# Designing a nanobody against a thioesterase

Target thioesterase: MPEPLYTARLAVRWSDMDELGHVNNAVYQTYFEQARIELFERWAGDGEAWPGAPETGPVLVAVEAQFKKPVVYPATVVVRLTAGEAGRTSLPLDCELTIEGDEGTVYATARTVLVWIDRATGRAVRLPDAIRQRLASG

Starting nanobody, numbered sequentially along its chain: QVQLVETGGGLVQPGGSLKLSCAASGSIISENVLGWYRQAPGKQRELVATMWPLGTTYSEDSVKGRFTISRDNAKNTVYLQMNSLKPEDTAVYYCNAFRMFSLPGNYWGQGTQVTVSS

Backbone model:
Amino acid sequence: MPEPLYTARLAVRWSDMDELGHVNNAVYQTYFEQARIELFERWAGDGEAWPGAPETGPVLVAVEAQFKKPVVYPATVVVRLTAGEAGRTSLPLDCELTIEGDEGTVYATARTVLVWIDRATGRAVRLPDAIRQRLASG
Amino acid sequence: QVQLVETGGGLVQPGGSLKLSCAASGSIISENVLGWYRQAPGKQRELVATMWPLGTTYSEDSVKGRFTISRDNAKNTVYLQMNSLKPEDTAVYYCNAFRMFSLPGNYWGQGTQVTVSS
Repeated sequence: MPEPLYTARLAVRWSDMDELGHVNNAVYQTYFEQARIELFERWAGDGEAWPGAPETGPVLVAVEAQFKKPVVYPATVVVRLTAGEAGRTSLPLDCELTIEGDEGTVYATARTVLVWIDRATGRAVRLPDAIRQRLASG
Repeated sequence: QVQLVETGGGLVQPGGSLKLSCAASGSIISENVLGWYRQAPGKQRELVATMWPLGTTYSEDSVKGRFTISRDNAKNTVYLQMNSLKPEDTAVYYCNAFRMFSLPGNYWGQGTQVTVSS
């Protein structure tokens, strides 16, 4: 496992489960989304204006997920985010979901791809240097 | 389609206070990066303050300690509390919202005038 950019810890709510007695597969996407928001907000919290905002920013363009083991309330999910190899305009961001107290077992994974775009035109733009620097320093 | 409407601008004396409101037509305030920007005559629009979905805020150095961004998710409204106003704060103030990681795009309000003058 590459060194993670960020690790999120999220309490499973009773309402996350469906009538089959485990977390609905669609809810896993909300855990992955929450982790991404936490990572980027942490980066923004370094006290500088977000690079390129609001004119440019990342957009999620692809998601592939695998649901390997059911998650059941009560639990705390642990989502680890790792960066893949950044392209000129893109950043693959891999998600691994485990459970507190059982971190050796992978419950779900996702491969996501972010692309930086000009929000007015929808055209891809170069990854900001500030983002590349954060990836290089871990 | 999301619409943003700013209110609360006006004429105020130096040292005074104003609170700007930005009401959204959709339930987007809690899920977006929110921002206040301003544009004085003959100048480019500049960032004033931002708030991220989890509550992290940023304020430009020229307003830090004087201006505070906040939100009320139930009213789908973002605010800018402006204290200790100075003539150089005179501008049209714009509300902005964008959602991280997804389209649709970047939403702007029409602006509200703030004039700080004796």

All structures and changes in binding described here are computed predictions rather than measurements.

1. Q: The starting nanobody is our template. Its Trp52 rests against target Phe40, Glu41, Ala44 and Trp50, while its Ile29 makes no steady contact. Is mutating isoleucine 29 to leucine and tryptophan 52 to phenylalanine a help, a hindrance, or neither? A: Neither, really, in the prediction, so the template stays. Phe52 keeps those contacts except Phe40, and binder Arg99 loses its salt bridge to target Glu33. A smaller aromatic ring seems adequate here.

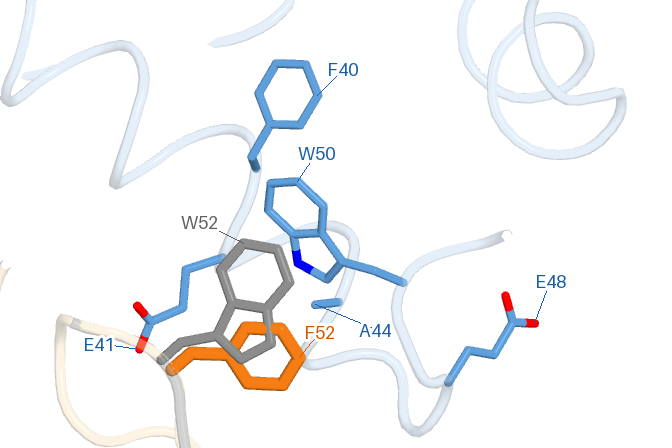
Tryptophan 52 to phenylalanine beside target Phe40, Glu41 and Trp50, with the old side chain gray, the new one orange and target residues blue. Throughout, dashed lines are the polar contacts of just the one model drawn; only those that persist from model to model count as bonds in the text.

2. Q: Binder Phe101 sits among target Arg36, Ile37, Phe40, Pro58 and Leu114, and binder Leu103 touches target Val59. Does changing phenylalanine 101 to leucine and leucine 103 to alanine cost us anything? A: Yes, predicted binding falls, and we keep neither. Leu101 retains the ring's partners and adds target Glu33, but Ala103 lets go of Val59. Smaller side chains may fill this surface less well.

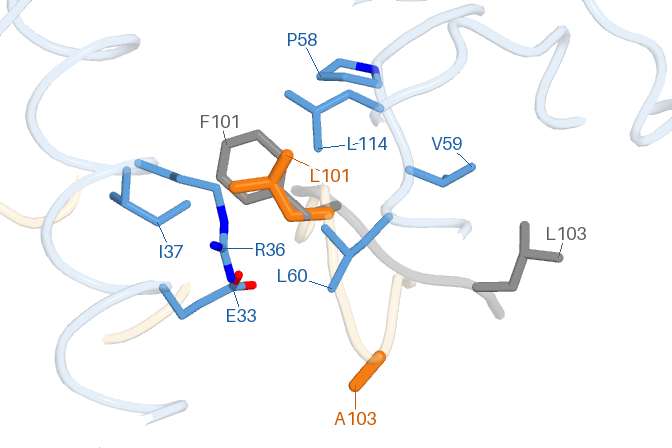
Phenylalanine 101 to leucine and leucine 103 to alanine, with target Arg36, Pro58, Val59 and Leu114.

3. Q: Binder Phe98 lies against target Ala53, Pro54 and Arg119, while binder Arg99 bonds to target Glu33 and Arg119. Does mutating phenylalanine 98 to isoleucine and arginine 99 to phenylalanine weaken or strengthen the grip? A: Neither; the modelled grip is essentially unchanged, and the template stands. Ile98 holds only Pro54, and Phe99 merely grazes Arg119. The Glu33 salt bridge looks dispensable, and hydrophobic cover for Pro54 may suffice at position 98.

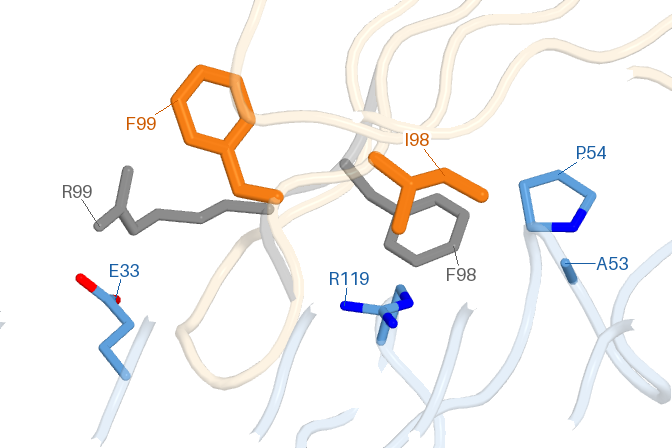
Phenylalanine 98 to isoleucine and arginine 99 to phenylalanine, with target Glu33, Ala53, Pro54 and Arg119.

4. Q: Binder Glu31, in CDR1, has no lasting contact, and Ser102, in CDR3, only brushes target Pro58, Val59, Leu60 and Arg119. What is your verdict on glutamate 31 to lysine with serine 102 to threonine? A: A help to predicted binding, and this design becomes the template. Lys31 still has no steady partner, and Thr102 skims Pro58 and Val59. Binder Trp52 gains target Ile37, while binder Gly55 and Arg99 lose their bonds to target Glu41 and Glu33, respectively. These contacts do not readily explain the gain.

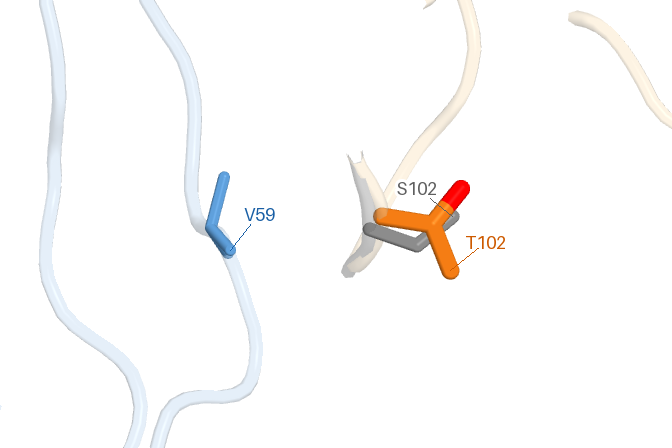
Serine 102 to threonine beside target Val59.

5. Q: In CDR2, Trp52 now touches target Ile37, Phe40, Glu41, Ala44 and Trp50, and binder Pro53 also meets Ile37. Do we pay anything for tryptophan 52 to glycine and proline 53 to isoleucine? A: Yes, computed binding drops, so the template stays. Gly52 scarcely reaches Glu41 and Trp50. Ile53 keeps Ile37 and adds a backbone hydrogen bond to Glu41, which probably cannot make up for the missing ring.

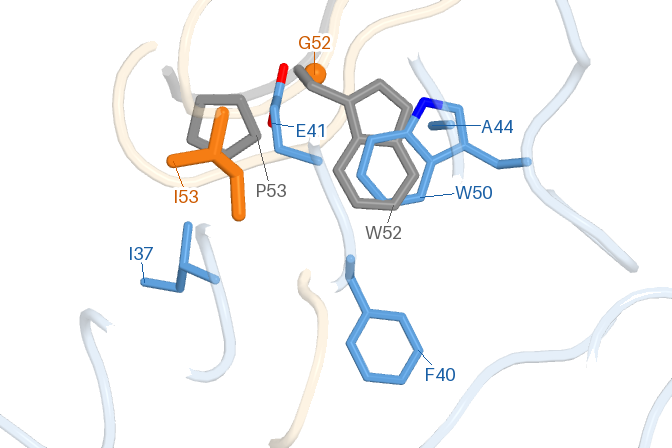
Tryptophan 52 to glycine and proline 53 to isoleucine, with target Ile37, Phe40, Glu41 and Trp50.

6. Q: Binder Trp52 spans the target's Phe40 helix and Trp50 loop, and binder Leu103 leans on target Val59. Does tryptophan 52 to tyrosine with leucine 103 to proline loosen or tighten the grip? A: It loosens the predicted grip greatly, and both are dropped. The pose shifts: Tyr52 hydrogen-bonds to the Trp50 backbone but leaves target Ile37 and Phe40, and Pro103 has no stable contact. Binder Tyr37 and Asn96 also leave target Pro54. The new hydroxyl or proline's constrained backbone could be responsible.

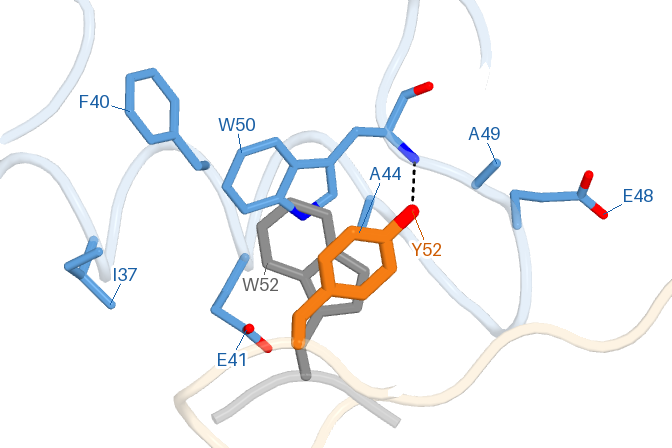
Tryptophan 52 to tyrosine among target Phe40, Glu41, Ala49 and Trp50.

7. Q: Binder Trp52 covers that same helix and loop, while binder Phe98 covers target Ala53, Pro54 and Arg119. Would tryptophan 52 to valine and phenylalanine 98 to aspartate help, hinder, or do neither? A: They hinder predicted binding severely, and neither is kept. No reliable pose emerges, so we cannot read new contacts. Removing both rings and putting a charge beside a nonpolar patch plausibly costs too much packing.

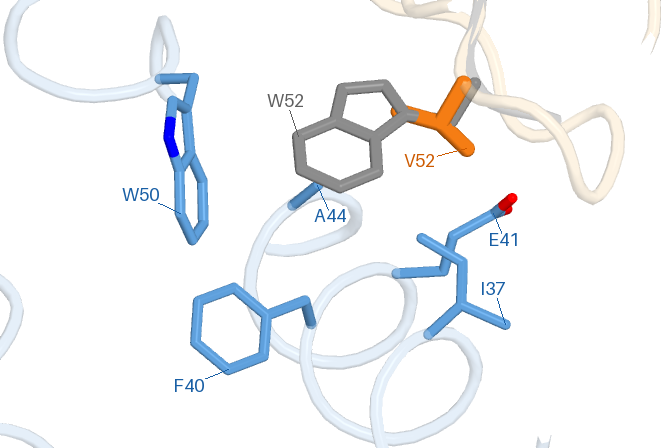
Tryptophan 52 to valine, laid onto the template's pose, with target Ile37, Phe40, Glu41 and Trp50.

8. Q: Binder Leu54 lies along target Ile37, Glu38 and Glu41, and binder Met100 meets target Phe40 and Pro58. Is there a cost to leucine 54 to asparagine with methionine 100 to tyrosine? A: Yes, a large loss of binding is predicted, and the template stands. The binder's placement is too uncertain to assign contacts. Asparagine may be too polar for its site, or tyrosine too bulky to replace flexible methionine.

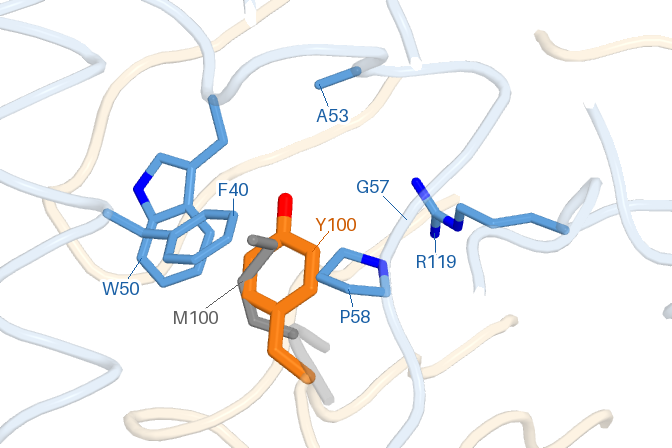
Methionine 100 to tyrosine near target Phe40, Trp50 and Pro58.

9. Q: Binder Leu54 rests on target Ile37, Glu38 and Glu41; binder Asn106 hydrogen-bonds to the backbone of target Pro54 and touches Arg119. Do leucine 54 to tyrosine and asparagine 106 to threonine weaken or strengthen the grip? A: They weaken the modelled grip sharply, so we keep neither. Tyr54 retains leucine's contacts and adds a hydrogen bond to target Gln34, but Thr106 hardly reaches Pro54. Losing asparagine's interactions may outweigh the additions, though tyrosine's bulk could also hurt.

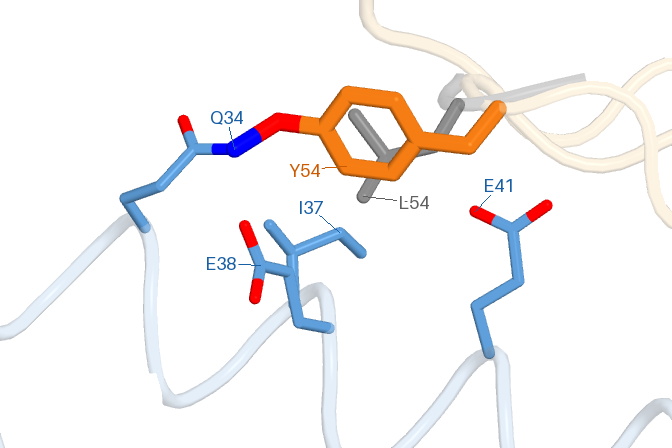
Leucine 54 to tyrosine beside target Gln34, Ile37, Glu38 and Glu41.

10. Q: Binder Thr56 hydrogen-bonds to target Glu41, and binder Phe101 fills the pocket of target Arg36, Ile37, Phe40, Pro58 and Leu114. How would you judge threonine 56 to serine with phenylalanine 101 to leucine? A: A major hindrance in the prediction; the template stays. Ser56 preserves the Glu41 bonds, while Leu101 this time loses Arg36 and Ile37. Both designs with Leu101 fare poorly, suggesting that the pocket prefers a ring, although neither tests that mutation alone.

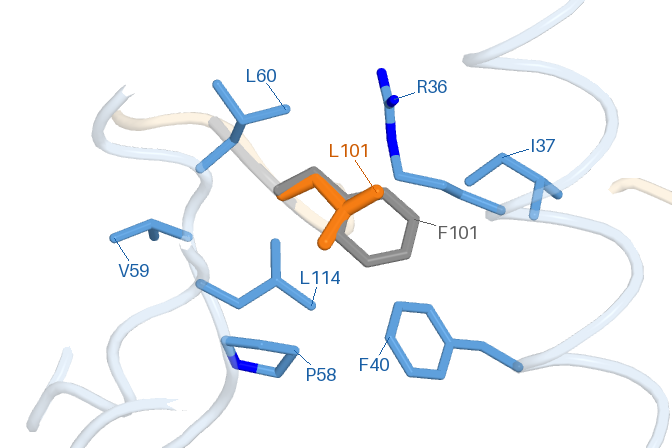
Phenylalanine 101 to leucine among target Arg36, Ile37, Phe40, Pro58 and Leu114.

11. Q: Binder Thr56 holds target Glu41 through both hydroxyl and backbone, and binder Asn106 engages target Pro54 and Arg119. Do threonine 56 to leucine and asparagine 106 to lysine cost us anything? A: Yes, expected binding falls steeply, and both are discarded. Leu56 touches target Glu41, Ala44 and Gly45 but has no hydroxyl, and binder Tyr58 leaves target Gly47 and Glu48. Lys106 keeps asparagine's contacts and adds a salt bridge to target Glu55, apparently too little to offset the disturbance in CDR2.

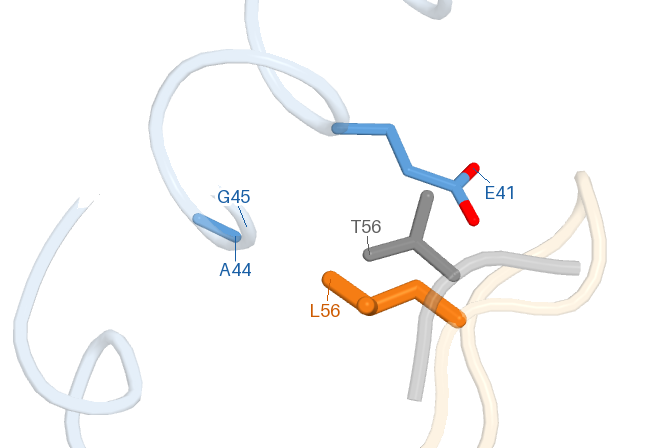
Threonine 56 to leucine beside target Glu41, Ala44 and Gly45.

12. Q: Binder Tyr58 lies across target Gly47, Glu48 and Ala49, and binder Phe98 across target Ala53, Pro54 and Arg119. Is the grip weaker or stronger after tyrosine 58 to threonine and phenylalanine 98 to tryptophan? A: Weaker, as modelled, so the template remains. Trp98 adds target Trp50, but Thr58 only brushes target Ala44 and Gly45, and binder Trp52 loses target Ile37 and Phe40. Threonine seems too short to cover the loop, and the larger ring may also unsettle its neighbors.

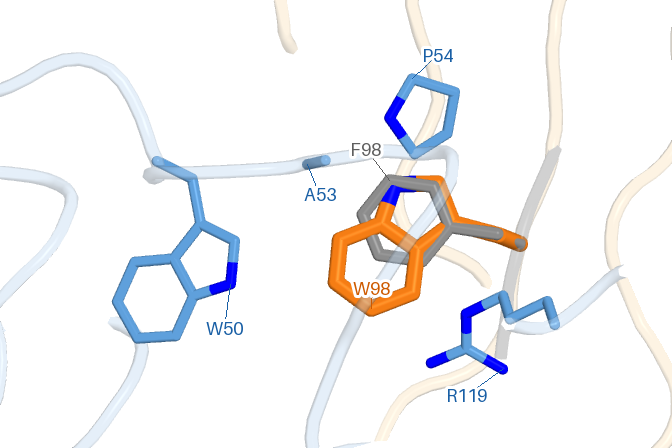
Phenylalanine 98 to tryptophan with target Trp50, Ala53, Pro54 and Arg119.

13. Q: Binder Trp52 contacts target Ile37, Phe40, Glu41, Ala44 and Trp50, while binder Thr102 grazes target Pro58 and Val59. Is tryptophan 52 to tyrosine with threonine 102 to serine a help, a hindrance, or neither? A: A hindrance to computed binding, and neither is adopted. Tyr52 again bonds to the Trp50 backbone while giving up Ile37 and Phe40, perhaps a poor trade. Ser102 makes a backbone hydrogen bond to target Arg119, but it also reverses part of design 4, so either mutation could be at fault.

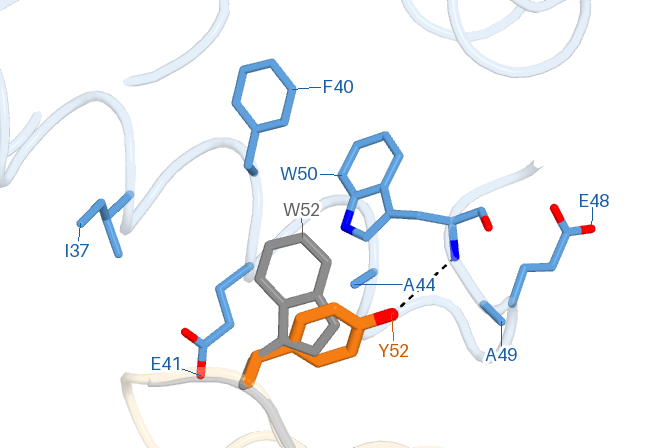
Tryptophan 52 to tyrosine near target Ile37, Phe40, Glu41 and Trp50.

14. Q: Besides filling its pocket, binder Phe101 pairs its backbone with those of target Pro58 and Leu60; binder Asn106 bonds to target Pro54. Is there a price for phenylalanine 101 to isoleucine and asparagine 106 to lysine? A: Yes, a heavy one in predicted binding, and the template stays. Ile101 touches target Phe40, Pro58 and Val59 without that pairing, and Lys106 touches Pro54 without the hydrogen bond. Isoleucine branches close to the backbone, which may hamper the loop's fit against the target strand.

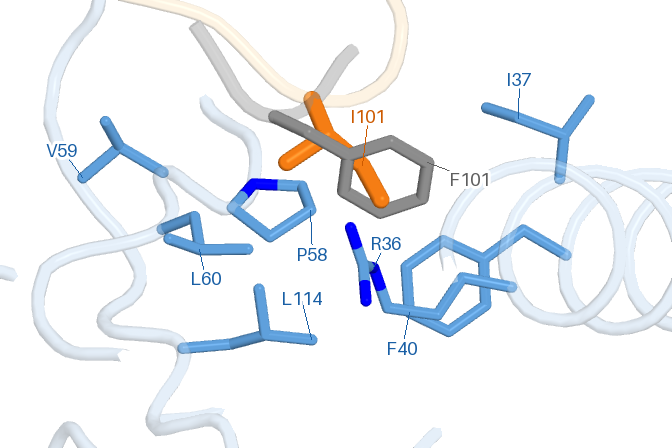
Phenylalanine 101 to isoleucine among target Phe40, Pro58, Val59 and Leu60.

15. Q: Binder Phe98 covers target Ala53, Pro54 and Arg119, and binder Arg99 bonds to Arg119 through its backbone. Do phenylalanine 98 to serine and arginine 99 to lysine weaken or strengthen the hold? A: They greatly weaken the predicted hold, and we keep neither. Lys99 preserves the backbone bond, whereas Ser98 only skims Pro54 and Arg119. Since isoleucine is tolerated in design 3, lost hydrophobic bulk at position 98 is the likelier cause.

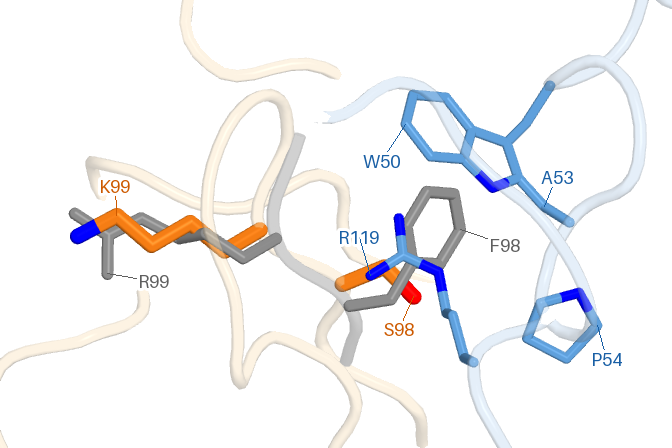
Phenylalanine 98 to serine and arginine 99 to lysine, with target Ala53, Pro54 and Arg119.

16. Q: Binder Thr56 offers its hydroxyl to target Glu41, and binder Phe101 sits between the target's Phe40 helix and Pro58 strand. What is your verdict on threonine 56 to glutamine and phenylalanine 101 to glutamine? A: A large hindrance, by prediction; the template stands. Gln56 trades the side-chain bond to Glu41 for one to the backbone of target Gly45. Gln101 keeps the backbone pairing and bonds to target Arg36, but stops packing against Ile37, Pro58 and Leu114. New polar bonds seem a poor substitute for nonpolar fit.

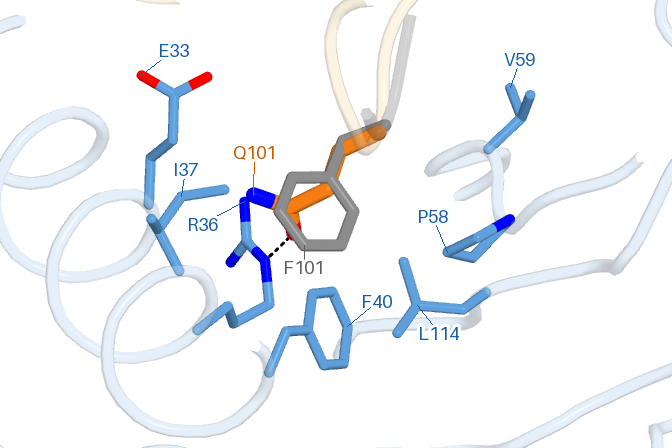
Phenylalanine 101 to glutamine among target Arg36, Ile37, Phe40, Pro58 and Leu114.

17. Q: Binder Trp52 touches target Ile37, Phe40, Glu41, Ala44 and Trp50, with binder Pro53 also against Ile37. Do tryptophan 52 to phenylalanine and proline 53 to phenylalanine cost us anything? A: No, predicted binding improves, and this becomes the template. Phe52 keeps all but Ile37, which Phe53 covers. The backbones of binder Phe53 and Gly55 gain hydrogen bonds to Glu41, and binder Met100 reaches Trp50, though binder Leu103 leaves target Val59. Replacing proline frees a backbone NH; comparison with design 5 suggests this pays when position 52 keeps a ring, but neither mutation is tested alone.

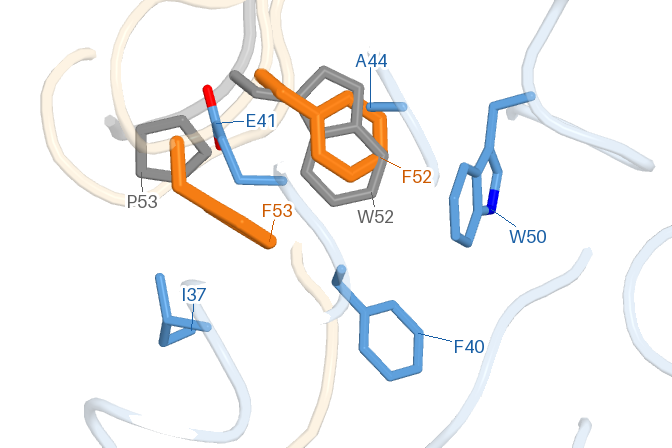
Tryptophan 52 to phenylalanine and proline 53 to phenylalanine, with target Ile37, Phe40, Glu41 and Trp50.

The best design overall is design 17, which carries glutamate 31 to lysine, tryptophan 52 to phenylalanine, proline 53 to phenylalanine and serine 102 to threonine. It is predicted to bind far better than the starting nanobody, with a confidently modelled interface.

Its sequence: QVQLVETGGGLVQPGGSLKLSCAASGSIISKNVLGWYRQAPGKQRELVATMFFLGTTYSEDSVKGRFTISRDNAKNTVYLQMNSLKPEDTAVYYCNAFRMFTLPGNYWGQGTQVTVSS

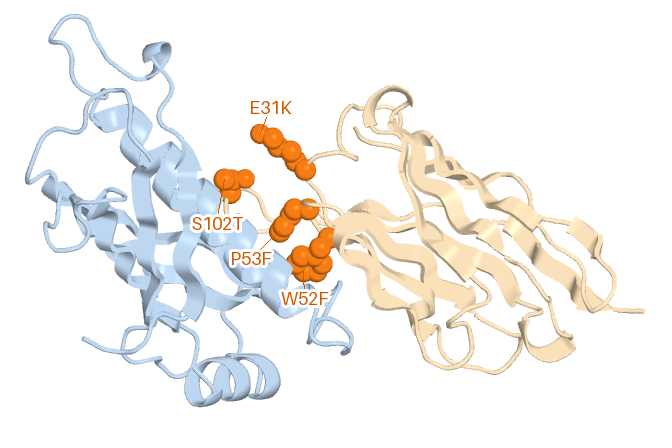
The whole final complex, with the target pale blue, the binder pale orange and side chains that differ from the start as orange spheres.

So what does this target want? In the binder's CDR2, the predictions favor phenylalanine or tryptophan at 52 against target Phe40 and Trp50, with Phe52 and Phe53 the best pair tried. The backbone of binder residues 53 to 56 and the hydroxyl of Thr56 hold target Glu41, while nonpolar binder Leu54 lies on the helix and aromatic Tyr58 covers the adjoining loop.

In CDR3, they favor Phe101 in the pocket, its backbone paired with target Pro58 and Leu60, and flexible Met100 beside it. Target Pro54 is best served by a hydrophobic binder residue at 98 and a hydrogen bond from Asn106, with framework Tyr37 and Trp108 alongside. Binder Lys31 and Thr102 are favored together, for unclear reasons.

Because the mutations come in pairs, the cautions are inferences. The predictions disfavor small residues or tyrosine at 52, small polar residues at 98, and aliphatic or polar replacements at 101, and they give little reason to trade existing packing for an extra hydrogen bond or salt bridge.